# Variants of a minibinder against a bacterial transposase

Target, a bacterial transposase: MPRNSIQFQKGFSIPEFMQMYGTEMQCRERLFHLRWKNGYVCPDCGSKNYCELKSRPLYQCNKCHHQTSLTAGTLFSHSKLPLTTWFLAIYLITQDKNSISALELKRKLGISYNAAWRIKHKLMQ

Starting binder: SPFRFLRLAFRFARESLSGINQREVEKIVKKYRAELKKAGNDPAAIRRVMKQAWKEFRDLFSGKQYFQLVLFVAAQ

The two are predicted to dock like this:
């Protein structure tokens, strides 16, 4: 690994990654923060009051009842893959200096080749 | 688009970084916006500029920060 003159000699180890993003809940919490840094805002009416639907992974505005998923409008939308798989894919792609192949990504994630190819394509956009 | 990526990296720096690290990212974004303008519509020049920009971001960021940048961009 090349040496950096700042803090960049510290890697992001697999154990540390799993500690931070090893559960679906941890990944959802991180994605929520990235999308709504200052808290939920309803896209239809601007209200900040919401509830999380237990039966479906949707946020509902308490004022106008508009429903949105956490992943709508993100790169992760329209995917049946769990967020843990998406976060692990990003980890593998960002921590490997060589371009990881779709086949290697498939093997490491335990998913279909088509799913691995789609992940690579979306992330390389 | 490469301009979209540079815009998002700038936002990432403002929202997630402070001090010298934020200023370093802003310098890189300004530099490579100018290089993209010079490259015009030449795909080979654009690819070379963006390869250099990614290298500078990679060298500036820790492995964890680079993961966080890519995750931020994917969430947008």
């Amino acid at each position: 690994m090349p040496r950096n003159s700042i803090q960049f000699q510290k890697g992001f180890s697999i154990p540390e990654f799993m500690q931070m993003y090893g559960t679906e809940m941890q990944c959802r919490e991180r994605l929520f923060h990235l999308r709504w840094k200052n808290g939920y805002v309803c896209p239809d009416c601007g209200s900040k009051n919401y509830c999380e639907l237990k039966s479906r992974p949707l946020y509902q505005c308490n004022k106008c009842h508009h429903q949105t998923s956490l992943t709508a409008g993100t790169l992760f939308s329209h995917s049946k893959l769990p967020l843990t798989t998406w976060f692990l894919a990003i980890y593998l792609i960002t921590q490997d200096k060589n371009s990881i192949s779709a086949l290697e990504l498939k093997r490491k994630l335990g998913i279909s080749y088509n799913a691995a190819w789609r992940i690579k394509h979306k992330l390389m956009q | 688009s490469p301009f979209r990526f540079l815009r998002l990296a700038f936002r990432f720096a403002r929202e997630s970084l402070s001090g010298i690290n934020q200023r370093e990212v802003e310098k890189i974004v300004k530099k490579y916006r100018a290089e993209l303008k010079k490259a015009g519509n030449d795909p080979a020049a654009i690819r070379r500029v963006m390869k250099q920009a990614w290298k500078e971001f990679r060298d500036l960021f820790s492995g964890k920060q680079y993961f966080q940048l890519v995750l931020f961009v994917a969430a947008q």

All structures and binding outcomes here are predictions from a modeled interface, not measurements.

## Step 1: F to V at position 61 and F to I at position 67

Binder F61, in a loop, has no stable target contact, while F67, in helix 4, rests against target F12, F17, Y21, I90 and Y91. The predicted effect of the pair is weaker binding, so the starting design remains the parent, the best design so far.

V61 grazes target Q9, and I67 gives up target Y21. Binder K64 also loses its salt bridge to target E16. Isoleucine may fill this aromatic pocket less well, but the two changes cannot be separated.

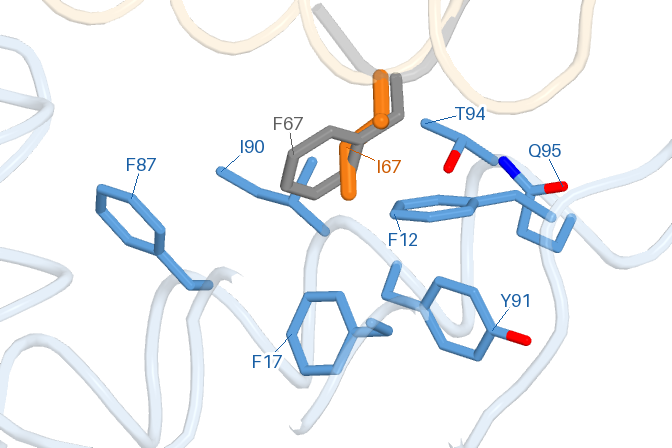
F to I at position 67, old side chain gray and new orange, with target residues including F12, F17, I90 and Y91 in blue. The close-ups each come from a single predicted structure, whose polar contacts are dashed; the text follows the consensus of the predictions, so the two can differ.

## Step 2: F to W at position 61

Binder F61, which has no lasting target partner, now changes alone. Here tryptophan lowers predicted binding, and the parent stands. W61 finds no partner either, so the contacts do not explain the loss.

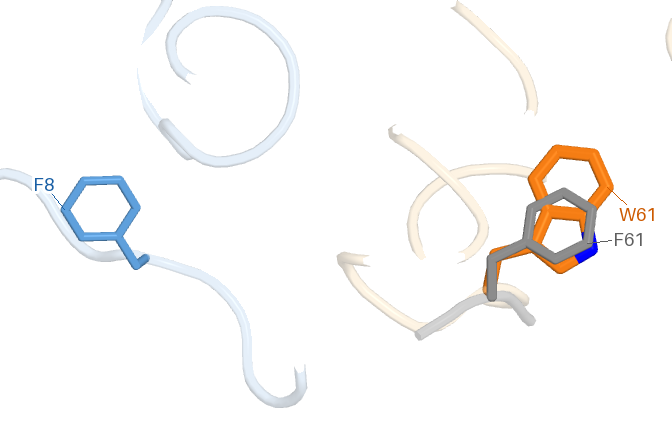
F to W at position 61, with target F8.

## Step 3: L to I at position 60

L60, in binder helix 3, makes no consistent target contact. With isoleucine in place, the modeled binder appears to match the parent, which is retained. I60 also stays off the target, and a new backbone hydrogen bond between binder G63 and target K10 brings no evident benefit.

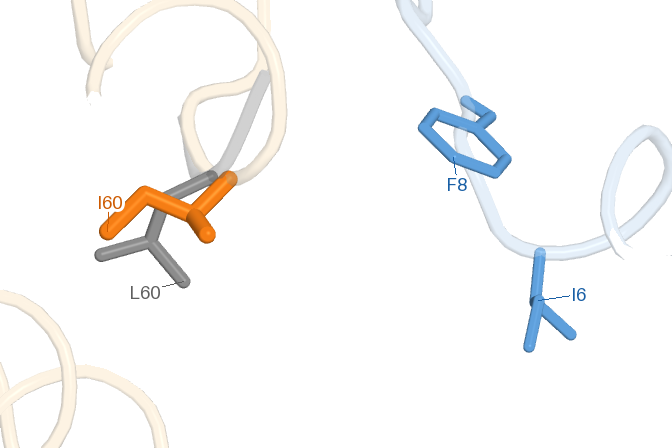
L to I at position 60, with target I6 and F8.

## Step 4: Y to L at position 66

Y66, in binder helix 4, lies against target T94. The change is predicted to be a wash and is not kept. L66 meets the same threonine, suggesting that this contact needs neither the ring nor its hydroxyl.

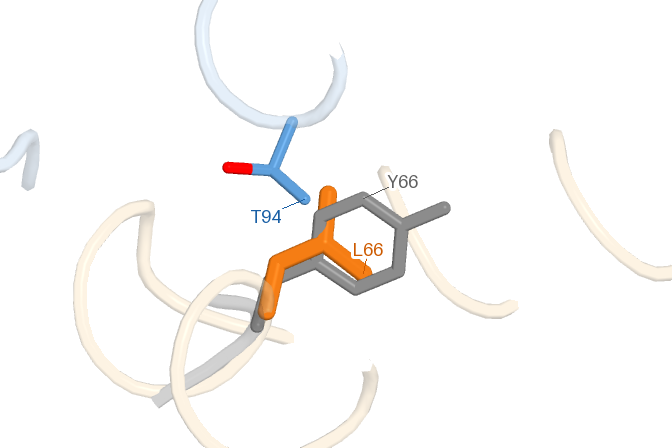
Y to L at position 66, with target T94.

## Step 5: F to L at position 67

Binder F67 sits among target F12, F17, Y21, I90 and Y91. When leucine is introduced, the modeled complex is weaker, so F67 stays.

L67 reaches the same residues, but the bridge from binder K64 to target E16 disappears, as does the contact of binder L71 with target L34. New hydrogen bonds to the target backbone at K10 and D96 do not compensate. A flat ring probably fits these aromatic neighbors better than a branched chain.

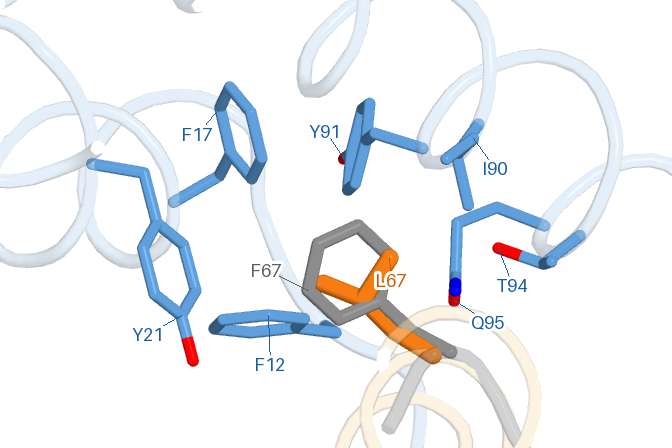
F to L at position 67, with target F12, F17, Y21, I90 and Y91.

## Step 6: N to L at position 21 and R to Q at position 58

Binder N21, in helix 2, has no stable target contact, and R58, in helix 3, only brushes target T94. The expected effect is stronger binding, and both changes enter the new parent.

L21 remains off the interface, while Q58 hydrogen-bonds to the backbone of target T94 and leans on K97. A neutral amide may suit that lysine better than a positive arginine does, although neither change is tested alone.

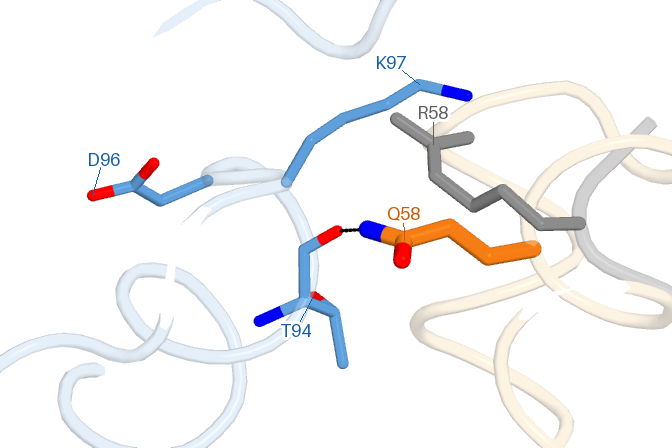
R to Q at position 58, with target T94, D96 and K97.

## Step 7: A to V at position 74

A74, in binder helix 4, nestles against target L75 and F76 and shares a backbone hydrogen bond with L75. Here valine sharply lowers predicted binding and is dropped. V74 keeps all these contacts, so they alone do not explain the loss. The site may be too tight for a branched side chain, and valine also favors helices less than alanine.

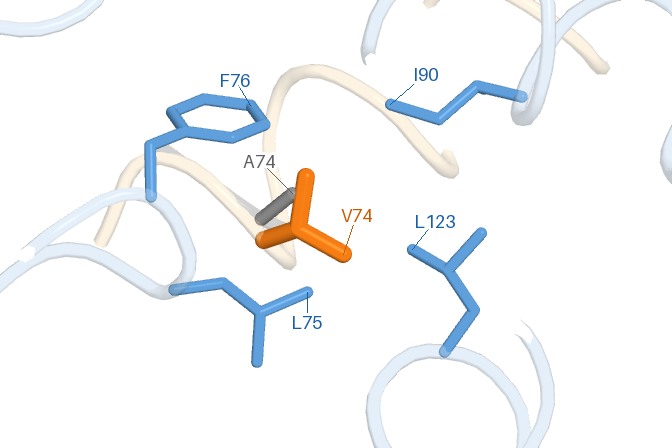
A to V at position 74, with target L75, F76, I90 and L123.

## Step 8: V to D at position 70

V70, in binder helix 4, presses on target I90 and T94. With aspartate in place, the binder is predicted to fall far short of the parent, which stands. The variant cannot be placed reliably on the target, so its contacts are unknown. Burying a charge against the nonpolar I90 is a plausible cause.

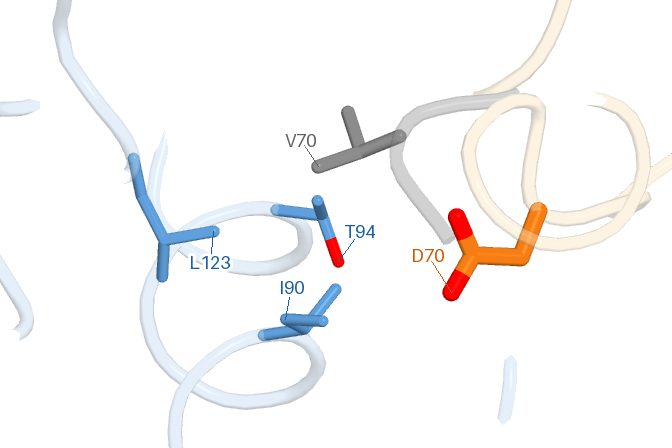
V to D at position 70, laid onto the parent's pose, with target I90, T94 and L123.

## Step 9: Y to R at position 66

Binder Y66 rests on target T94. Arginine is a predicted setback, and tyrosine is retained. R66 keeps that contact and adds a hydrogen bond to the T94 backbone, but it lies close to target K97 and the binder shifts. Repulsion between the positive charges may outweigh the new bond.

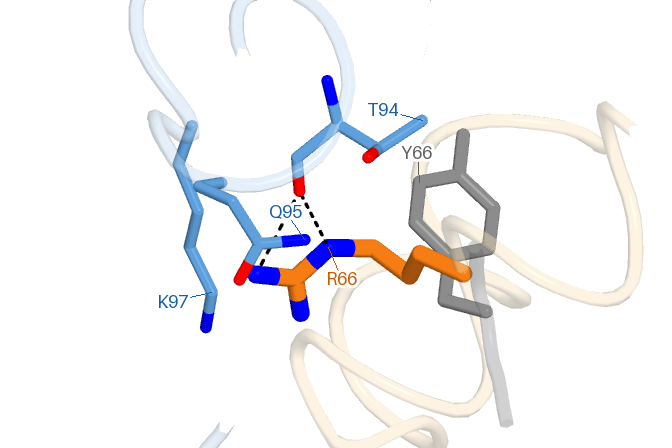
Y to R at position 66, with target T94, Q95 and K97.

## Step 10: F to R at position 10

F10, in binder helix 1, has no persistent target contact. When arginine is introduced, the computed complex is tighter, and this variant becomes the parent. R10 does not engage the target either, leaving the gain unexplained by contacts.

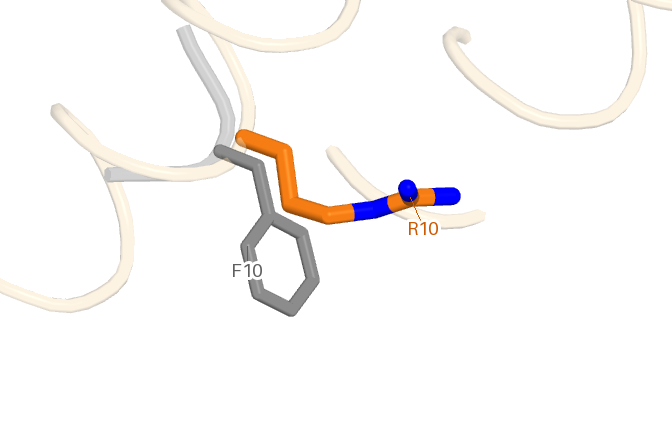
F to R at position 10, with no target residue near enough to draw.

## Step 11: Q to M at position 58

Binder Q58 bonds to the backbone of target T94 and lies against K97. The predicted effect of methionine is weaker binding, so Q58 stays. M58 loses the hydrogen bond and only skims K97. The side chains are similar in size, which points to the amide as the useful feature.

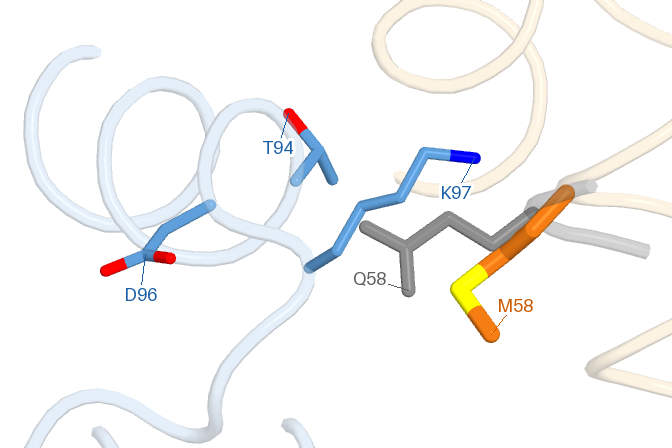
Q to M at position 58, with target T94, D96 and K97.

## Step 12: W to R at position 54

W54, in binder helix 3, holds no stable contact with the target. Here arginine raises predicted binding and is carried forward. R54 forms a hydrogen bond to the backbone of target M124. Its long, flexible side chain probably brings a donor to a carbonyl that the rigid indole does not reach.

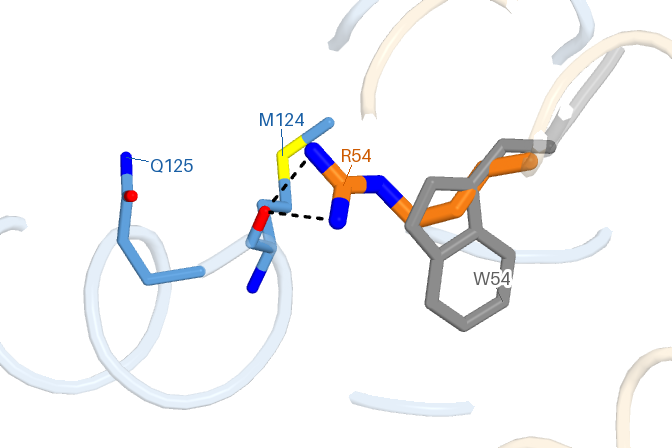
W to R at position 54, with target M124 and Q125.

## Step 13: D to E at position 59

D59, in binder helix 3, forms a salt bridge with target K97. With glutamate in place, predicted binding is about level with the parent, and D59 is kept. E59 loses the bridge and grazes target N4, while the backbone of binder S62 gains a hydrogen bond to target Q9. Either the bridge matters little or the new contacts offset its loss.

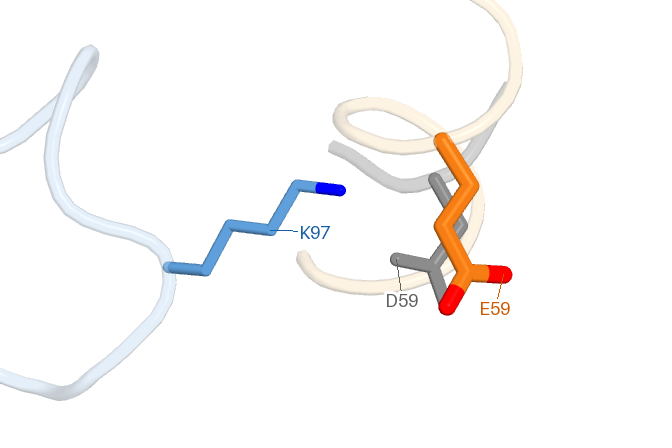
D to E at position 59, with target K97.

## Step 14: R to V at position 54

Binder R54 donates a hydrogen bond to the backbone of target M124. Valine is predicted to be a large setback and is discarded. V54 has no lasting target contact, and binder Q58 also loses its bond to target T94. A short nonpolar side chain cannot replace the donor, which may loosen this stretch of helix 3.

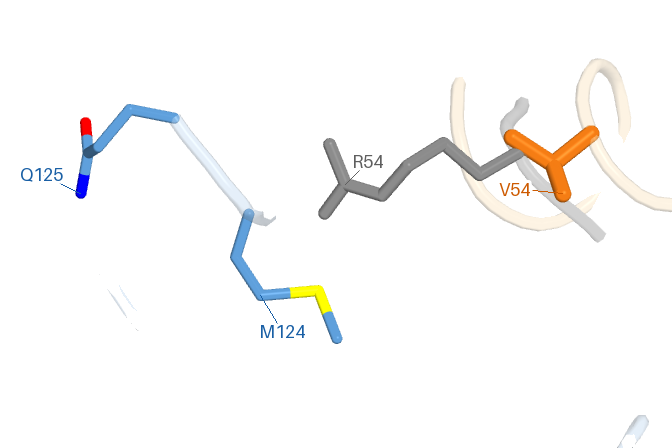
R to V at position 54, with target M124 and Q125.

## Step 15: R to K at position 54

The parent again offers R54, bonded to the backbone of target M124. When lysine is introduced, the modeled complex is about as tight, and arginine remains. K54 bonds to the backbones of target M124 and Q125. Taken with tryptophan and valine, this suggests that the site favors a long, positively charged donor of either kind.

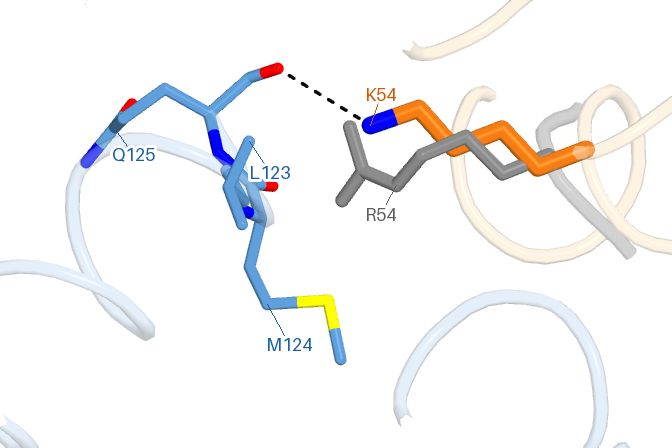
R to K at position 54, with target L123, M124 and Q125.

## Step 16: Y to L at position 66 and F to L at position 67

Binder Y66 touches target T94, and F67 contacts target F12, F17, Y21, I90 and Y91. The expected effect of the pair is weaker binding, and neither is kept.

L66 still meets T94, but L67 loses Y91. Binder Q58 lets go of target T94 and K97, and binder K64 loses its bridge to target E16, though binder F72 and Q76 gain contact with target L34. Steps 4 and 5 point to position 67 as the likelier cause.

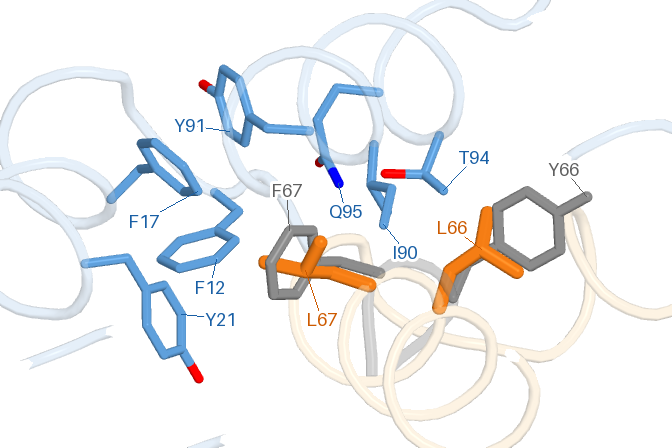
Y to L at position 66 and F to L at position 67, with target F12, F17, Y21, I90, Y91 and T94.

## Step 17: F to I at position 72

In the parent, F72 of helix 4 only lightly touches target L34. Here isoleucine keeps predicted binding steady, and the parent is unchanged. I72 makes the same glancing contact, while binder L71 picks up target R30. The position seems too peripheral for the ring to matter.

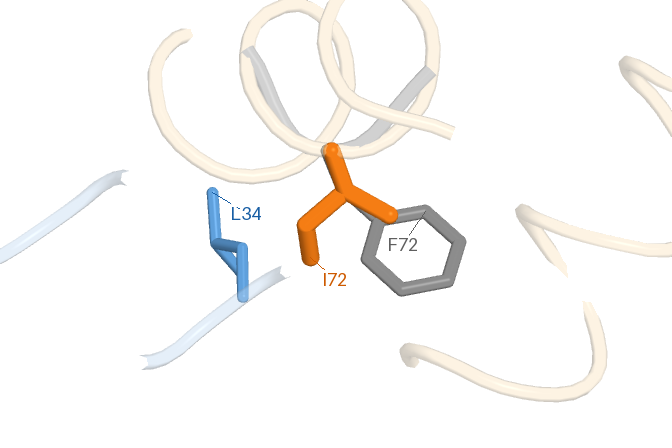
F to I at position 72, with target L34.

## Step 18: E to L at position 15

E15, in binder helix 1, just reaches target K37. With leucine in place, the modeled binder appears to match the parent, so E15 stays. L15 touches K37 just as faintly, suggesting that the opposite charges contribute little.

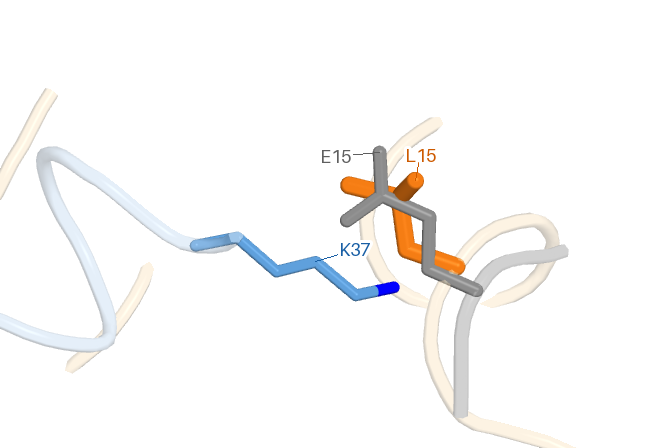
E to L at position 15, with target K37.

## The final design

The best design comes from step 12 and is predicted to bind far better than the start. It carries F to R at position 10, N to L at position 21, W to R at position 54 and R to Q at position 58, and its interface is modeled with confidence.

Final binder: SPFRFLRLARRFARESLSGILQREVEKIVKKYRAELKKAGNDPAAIRRVMKQARKEFQDLFSGKQYFQLVLFVAAQ

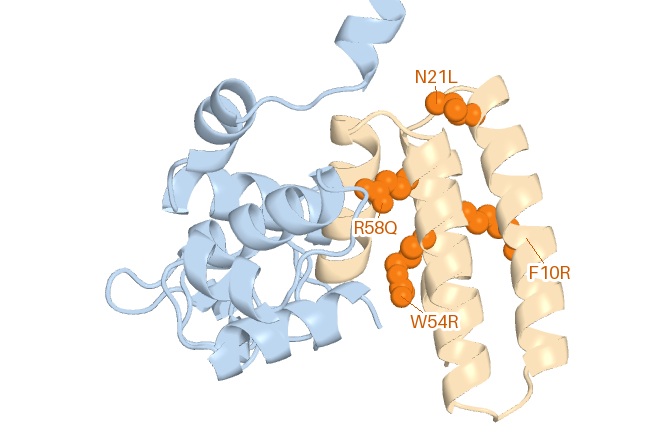
The whole final complex, target pale blue and binder pale orange, with side chains that differ from the start as orange spheres.

## What this target wants from a binder

The predictions favor a closely fitted nonpolar face on binder helix 4: phenylalanine at 67 in the target's aromatic pocket, valine at 70 against target I90 and T94, and a small alanine at 74 against target L75 and F76. Binder L71 and A75 extend this face to target L34, and binder K64 pairs with target E16.

On helix 3, they favor hydrogen bonds to the target backbone, from arginine or lysine at 54 to M124 and from glutamine at 58 to T94. Arginine at binder position 10 also helps, for no reason visible in the contacts. Position 66 accepts tyrosine or leucine, and positions 15, 59, 60 and 72 tolerate the changes tried.

The predictions disfavor an aliphatic residue at 67, aspartate at 70, valine at 74 or 54, methionine at 58, tryptophan at 61, and a positive charge at 66 beside target K97.